Mutations in a nanobody directed at a DUF2141 domain-containing protein

The nanobody covered a face of the target, a DUF2141 domain-containing protein, made of several strands and their adjoining loops. This surface offered aliphatic and aromatic side chains for packing, along with exposed backbone for hydrogen bonding. All structures and binding effects here were computed, not measured, and may be mistaken.

Target sequence: MGLGAGLALPARAASLQLNFPDLKPVGQIAWAIHSDAAAWARRGPPLRSGVARVGSPVVVDLPAGQYGVMAYHDRNSDLKLNTLPIGLPTEPYGFSNNSRGRFGPPSWEAARFTLPAEGLQQSIRLR

Starting nanobody: QVQLVESGGGLVQPGGSLRLSCAASGITSYIDLMGWYRQAPGKQRELVARSDRYGSITYADSVKGRFTISRDNDKSTVYLQMNSLKPEDTAVYYCNILYWDGRRGWLAFSWGQGTQVTVSS

Predicted starting complex, target first:
């Protein structure tokens, strides 16, 4: 790449790494990433989702921007989700910025973070 | 309410073929993972094949080259084409999905009831 290159480049993917520390090495982690405040608030579908082994980071390439993460630890590998009456999992769970709501998931403003072009690591504690 | 309906199991001779199907209903959003697990008597349930919604596929080593997973996202259906069947493939085969549960606002898993596959001479 020469100095002063004038070509318009497409939005570059940045590396987001999610770590889920201090978990028993059993089961798996179900994780979801939202980029849309309205979807977060209305329980709409995430932008990305998946599962990860305990102890392995989740690495996702995304455009620089604003994101929110939710995850839970399926400890017994029964591949089921049980929730409390208020809609929170009965297994350990957590959100980006280690945010938590009073009577449900945290607000988008509490959970959102900026993924800069150089990438970001975030550690999310599931409890 | 999410329901998974498996079909296509049965009795087949060694070297034969079967095609399993699993149709999911009651999904209001999308399905992330669709896969097949199996459990032989006295053994733990094991992954056979799994496909994510982006086309990434995982197979157990014991079935590579013989089994092919595919999915039809428009019909919320996953298939397992099983060729060159061996007595060791005898098991109950279970469909499993990971989906977005819009009512709860979380990813959720669901299991089918299972379909018996028996490979016997």
């Amino acid at each position: 790449m020469g100095l002063g290159a004038g070509l318009a480049l497409p939005a570059r993917a940045a590396s987001l790494q999610l770590n889920f520390p201090d978990l028993k090495p059993v089961g798996q982690i179900a994780w979801a990433i939202h980029s849309d405040a309205a979807a977060w608030a209305r329980r709409g579908p995430p932008l990305r989702s998946g599962v990860a082994r305990v102890g392995s980071p989740v690495v996702v390439d995304l455009p620089a921007g604003q994101y929110g993460v939710m995850a839970y630890h399926d400890r017994n590998s029964d591949l089921k989700l049980n929730t409390l009456p208020i809609g929170l999992p009965t297994e350990p769970y957590g959100f980006s910025n280690n945010s938590r709501g009073r009577f449900g998931p945290p607000s988008w403003e509490a959970a959102r973070f900026t993924l800069p072009a150089e990438g970001l690591q975030q550690s999310i504690r599931l409890r | 309410q999410v329901q998974l309906v498996e079909s296509g199991g049965g009795l087949v001779q060694p070297g034969g073929s079967l095609r399993l199907s699993c149709a999911a209903s009651g999904i209001t959003s999308y399905i992330d993972l669709m896969g097949w697990y199996r459990q032989a008597p006295g053994k733990q349930r094991e992954l056979v094949a799994r496909s994510d919604r982006y086309g990434s596929i995982t197979y157990a080593d014991s079935v590579k080259g013989r089994f092919t997973i595919s999915r039809d996202n428009d019909k919320s259906t996953v298939y397992l084409q099983m060729n060159s069947l061996k007595p060791e493939d005898t098991a109950v085969y279970y469909c499993n999905i990971l989906y977005w549960d819009g009512r709860r606002g979380w990813l959720a898993f669901s299991w089918g009831q299972g379909t018996q596959v028996t490979v016997s001479s």

Residues are numbered sequentially along each chain, not by an antibody convention, and belong to the binder unless labelled as the target's. Each design was made from, and compared with, the best one so far, called the reference.

1. The mutation F109->W enlarged a CDR3 residue that lay against target V51 and L79. The variant showed improved predicted binding and became the reference. Tryptophan kept both contacts and also reached target Q28 and K80, so its broader ring probably covered more of this patch.

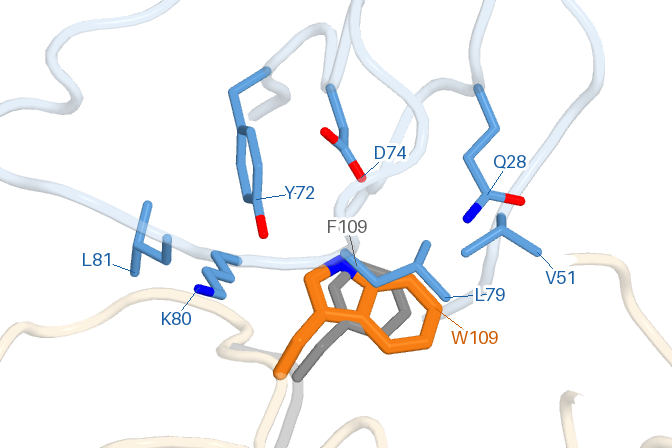
F109->W beside target Q28, V51, L79 and K80, with the old side chain gray, the new one orange and target residues blue. Here and below, any dashes link polar atoms that lie close in one sampled model; the discussion ignores those that don't recur across predictions.

2. Consider L107->R in CDR3, where leucine packed against target A30 and S49 and its backbone hydrogen-bonded to target Y72. Relative to the reference, predicted affinity was greatly lowered. No reliable pose emerged, perhaps because a long, charged side chain could not settle among these small strand residues.

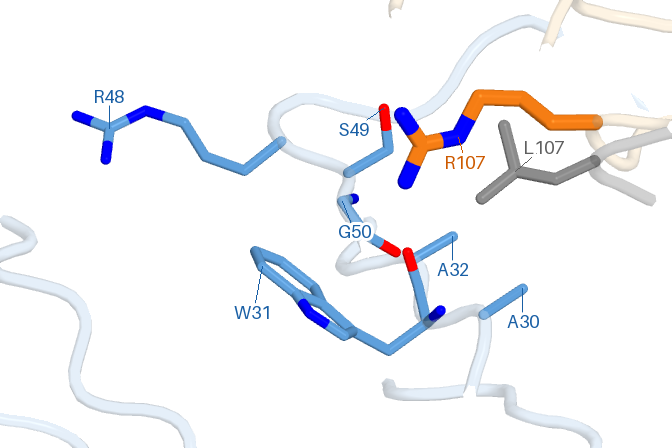
L107->R laid onto the reference pose, near target A30, W31, A32 and S49.

3. Y54->F removed the hydroxyl from a CDR2 tyrosine that only grazed target R48. Its computed effect on binding was unfavorable. Phenylalanine grazed the same residue, and R104 gained contact with target L81, so the contacts did not explain the decline.

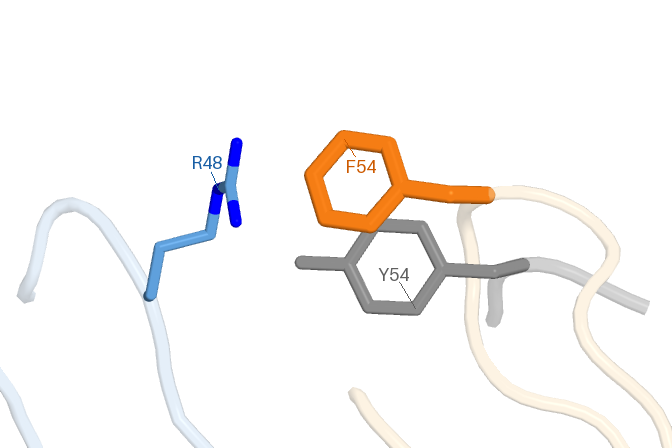
Y54->F beside target R48.

4. G105->L added a side chain at a CDR3 glycine that lightly touched target R43 and M70. The variant showed sharply reduced predicted binding, and its placement was uncertain. The loop may have needed glycine's small size or its unusual backbone freedom.

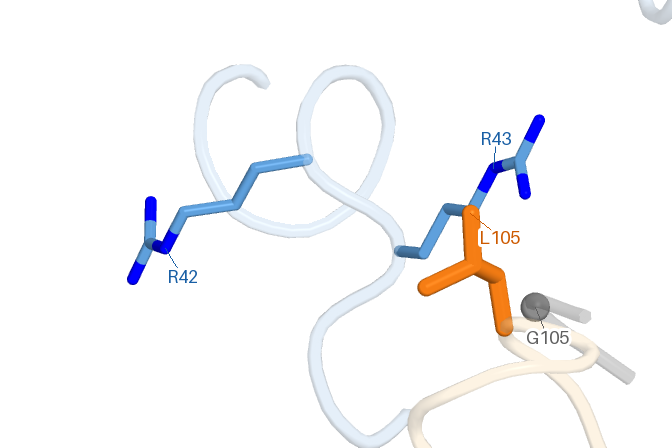
G105->L laid onto the reference pose, near target R42 and R43.

5. Consider D32->Q together with N96->F. In CDR1, D32 hydrogen-bonded to target S49, while N96 in CDR3 made marginal contact with target L79. Predicted affinity fell far below that of the reference, and no dependable complex was modelled. Both replacements were larger and might have crowded the interface, but their effects could not be separated.

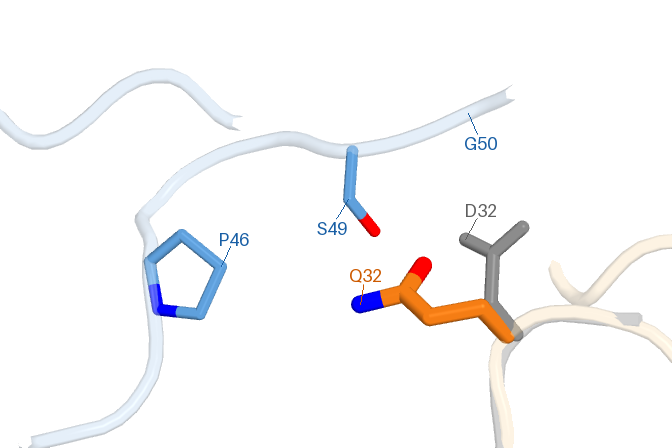
D32->Q laid onto the reference pose, near target P46, S49 and G50.

6. D32->N and R104->I were evaluated together. D32 hydrogen-bonded to target S49, and R104 in CDR3 to the backbone of target L81. The prediction was favorable, and this design became the reference. N32 kept the S49 bond and added one to that residue's backbone, which an amide, able to donate as well as accept, could plausibly do. I104 packed against target L81 and T83. Y54 also settled against target R48 and bonded to the target S49 backbone. Neither mutation could be credited alone.

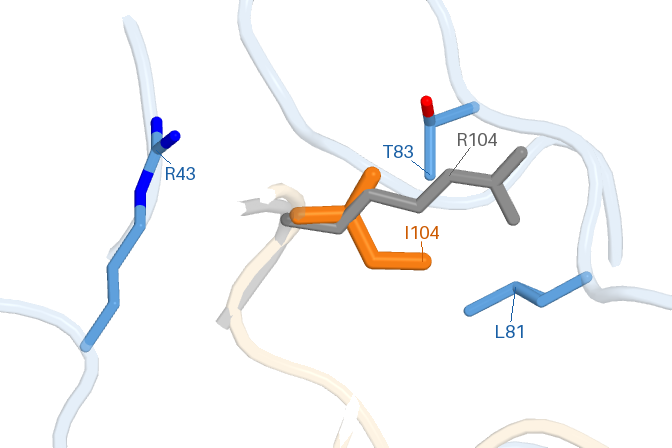
R104->I beside target R43, L81 and T83.

7. Y54->F was made in this new setting, where the tyrosine rested on target R48 and hydrogen-bonded to the backbone of target S49. The variant showed greatly reduced predicted binding, with no trustworthy pose. Losing the hydroxyl's bond may explain why the penalty exceeded that in design 3, although tyrosine had been preferred even without it.

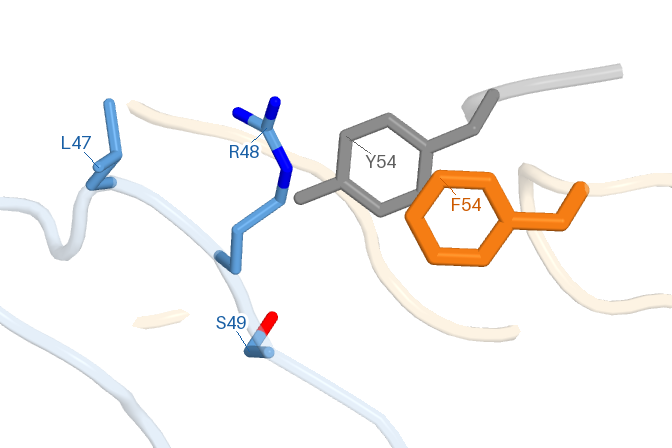
Y54->F beside target L47, R48 and S49.

8. Consider L107->F, which put an aromatic ring in place of the leucine lying on target A30 and S49. Predicted affinity was much lower, and the binder could not be placed with confidence. Since phenylalanine is also nonpolar, the site probably selected for size and shape as well as hydrophobicity.

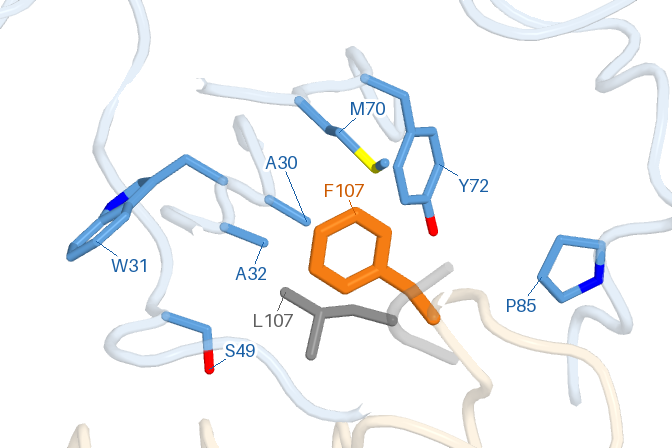
L107->F near target A30, A32, S49 and Y72.

9. Y30->T and Y54->S were evaluated as a pair. Y30 in CDR1 covered target P45, P46 and S49 and hydrogen-bonded to the last, while Y54 engaged target R48 and the S49 backbone. The computed effect was unfavorable. Neither new residue held a steady contact, suggesting that short hydroxyl side chains lacked tyrosine's reach, though each mutation's share was unknown.

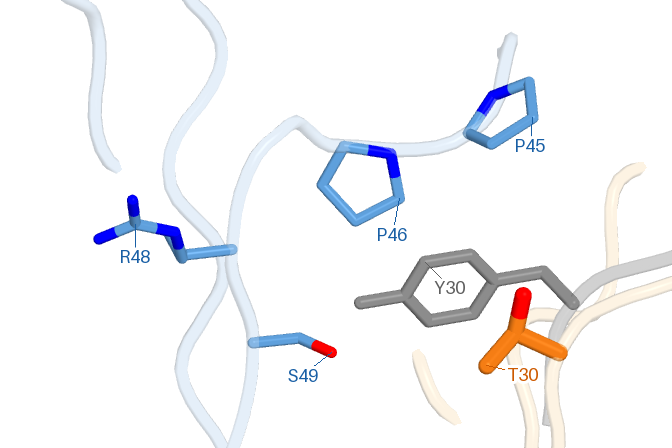
Y30->T near target P45, P46, R48 and S49.

10. A108->R lengthened a CDR3 residue that just brushed target Y72. The variant showed severely reduced predicted binding and gave no reliable pose. So light an original contact offered no clear explanation.

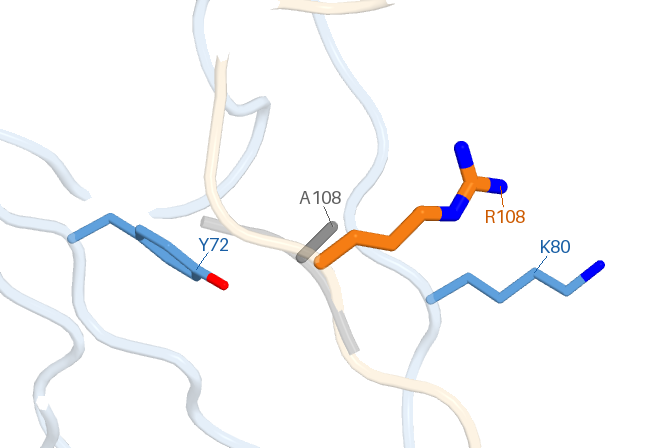
A108->R near target Y72 and K80.

11. Consider W100->I in CDR3. The tryptophan lay against target H34, M70 and the loop from R43 to P46, and hydrogen-bonded to the backbone of target R43 and G44. Predicted affinity dropped steeply, leaving the pose in doubt. Isoleucine presumably could replace neither the broad ring nor its hydrogen-bonding NH.

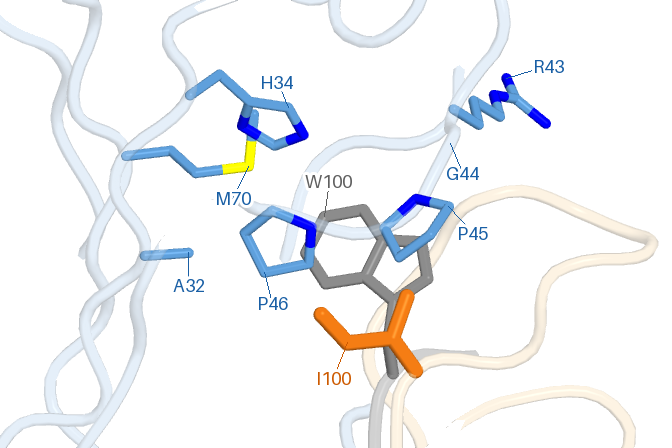
W100->I laid onto the reference pose, near target H34, R43 to P46 and M70.

12. N32->S shortened the residue that hydrogen-bonded to target S49, including its backbone. The predicted effect was favorable, and the design became the reference. Serine kept a bond to S49 but not the backbone one. Elsewhere, W109 gained a bond to target Y72, and I104 lost contact with target L81. A compact polar group may simply have fitted better, but the contacts did not establish why.

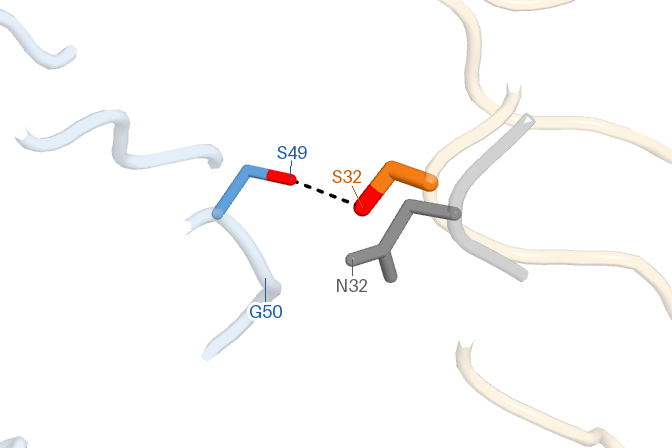
N32->S beside target S49 and G50.

13. W100->L placed another aliphatic residue where tryptophan spanned target H34, M70 and the R43 to P46 loop. The variant showed far weaker predicted binding, without a credible pose. As with isoleucine, hydrophobicity alone appeared insufficient at a site that included backbone hydrogen bonds.

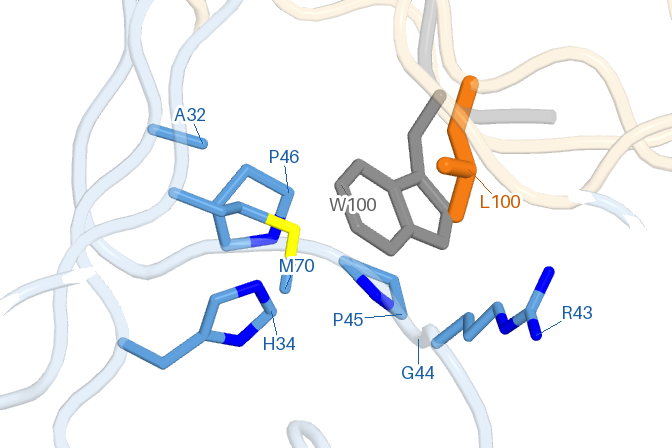
W100->L near target H34, R43 to P46 and M70.

14. Consider T28->I, at a CDR1 position with no steady target contact. Predicted affinity was neither appreciably raised nor lowered, and the reference was retained. Isoleucine also stayed clear of the target, which probably explained the tolerance. The bond from W109 to target Y72 and a few packing contacts shifted or disappeared without evident cost.

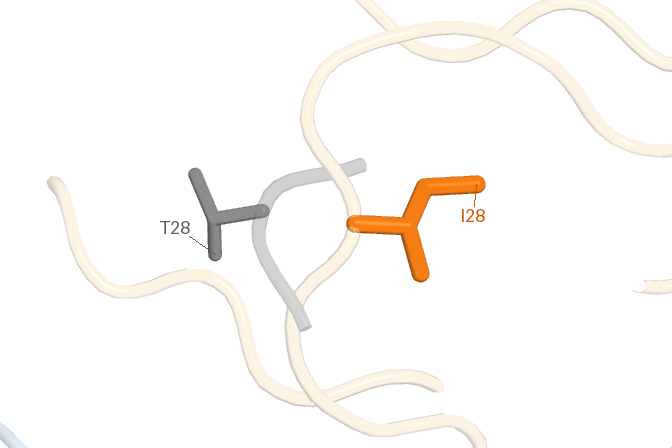
T28->I, with no target residue close enough to be drawn.

15. L107->D introduced a negative charge where leucine packed against target A30, A32 and S49. The computed effect was strongly unfavorable, and no convincing complex was obtained. Burying a carboxylate against alanines would likely be costly. Together with the arginine and phenylalanine results, this suggested a snug, nonpolar site.

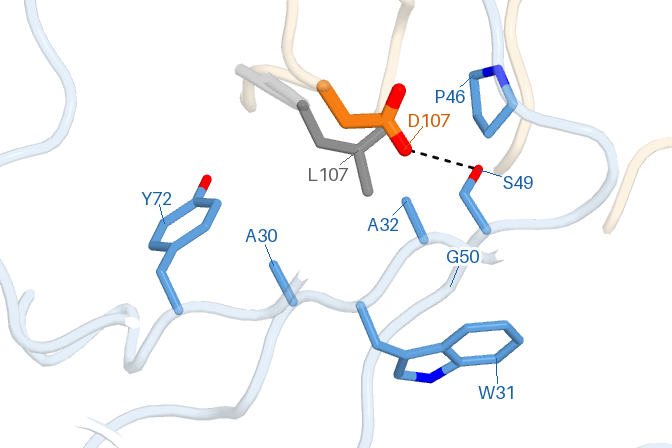
L107->D near target A30, A32, S49 and Y72.

16. A108->R was made in the S32 reference, where alanine lightly touched target Y72 and L81. The variant showed essentially unchanged predicted binding and was not carried forward. Arginine touched the same residues just as lightly, and W109 lost its bond to target Y72. The contrast with design 10, whose reference differed only at position 32, was unexplained and cautioned against generalizing from either result.

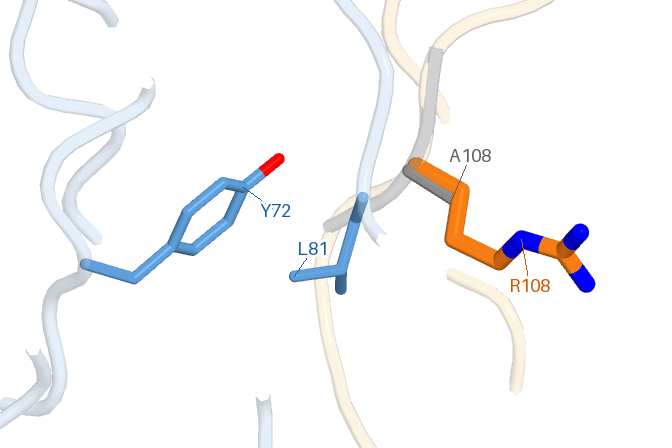
A108->R beside target Y72 and L81.

17. Consider G105->A, which added only a methyl group to the glycine grazing target R43 and M70. Predicted affinity was greatly lowered. Alanine packed against target R43, but Y37 and W109 both lost contact with target L79, and W109 lost its bond to target Y72. As with leucine, a side chain here probably disturbed the way the loop sat on the target.

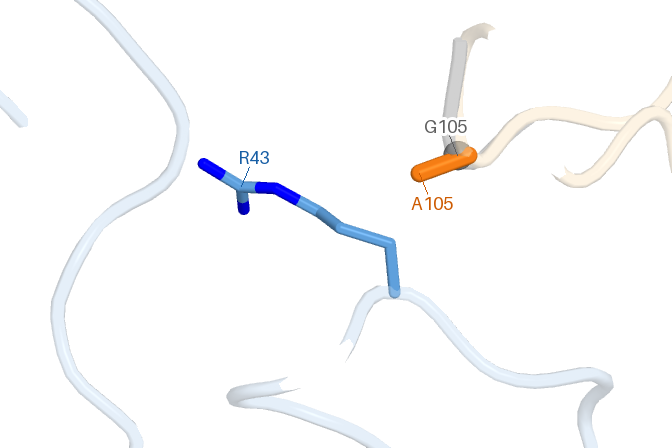
G105->A beside target R43.

18. W100->H put a smaller ring against target H34, M70 and the R43 to P46 loop. The prediction was unfavorable, though less so than for isoleucine or leucine. Histidine kept the bonds to the target R43 and G44 backbone but no longer packed against target H34, R43 or M70. R103 also lost its bond to target R43, and L107 its contact with target A30. A ring NH thus seemed to preserve part of tryptophan's role, while full coverage needed the larger ring.

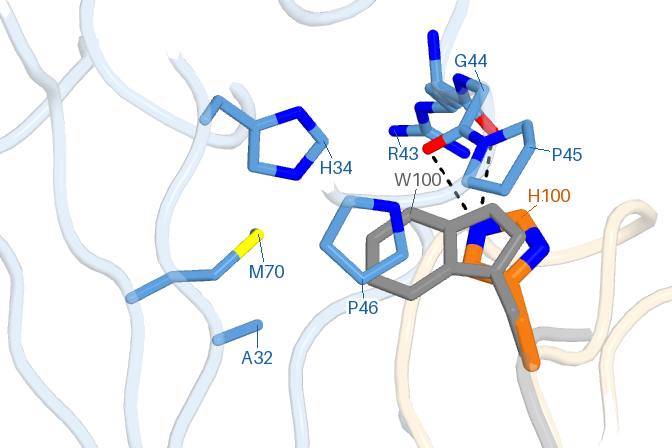
W100->H near target H34, R43 to P46 and M70.

Design 12 was the best overall, carrying D32->S, R104->I and F109->W relative to the start. Its predicted binding was far better than the starting nanobody's, and its interface was modelled with confidence.

Final nanobody: QVQLVESGGGLVQPGGSLRLSCAASGITSYISLMGWYRQAPGKQRELVARSDRYGSITYADSVKGRFTISRDNDKSTVYLQMNSLKPEDTAVYYCNILYWDGRIGWLAWSWGQGTQVTVSS

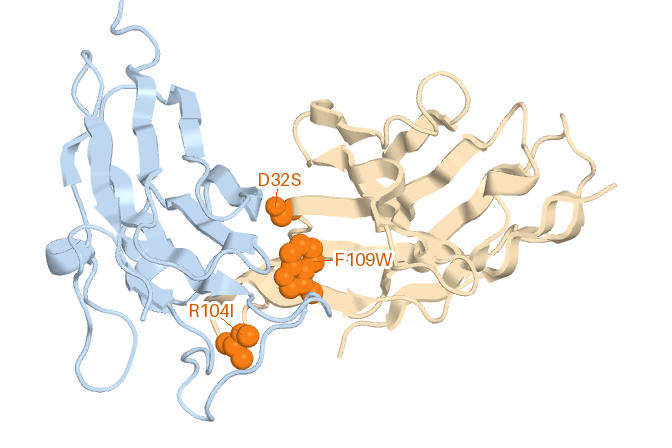
The final complex, with the target pale blue, the binder pale orange and side chains that differ from the start as orange spheres.

The predictions favored an interface carried mainly by CDR3. Position 100 called for tryptophan, to cover target H34, M70 and the R43 to P46 loop while bonding to its backbone. Position 107 favored leucine over target A30, A32 and S49, position 109 tryptophan across target Q28, V51, L79 and K80, and position 105 glycine. W106 packed extensively around target M70, Y72 and F95, although it was never varied.

Around target R48 and S49, the predictions favored a small hydrogen-bonding residue at 32 and tyrosine at 54. Tyrosine at 30 and isoleucine at 104 were supported only by paired mutations, and changes at 28 and 108 offered no gain. They argued against aliphatic or smaller residues at 100, charge or extra bulk at 107, a side chain at 105, and loss of the hydroxyl at 54.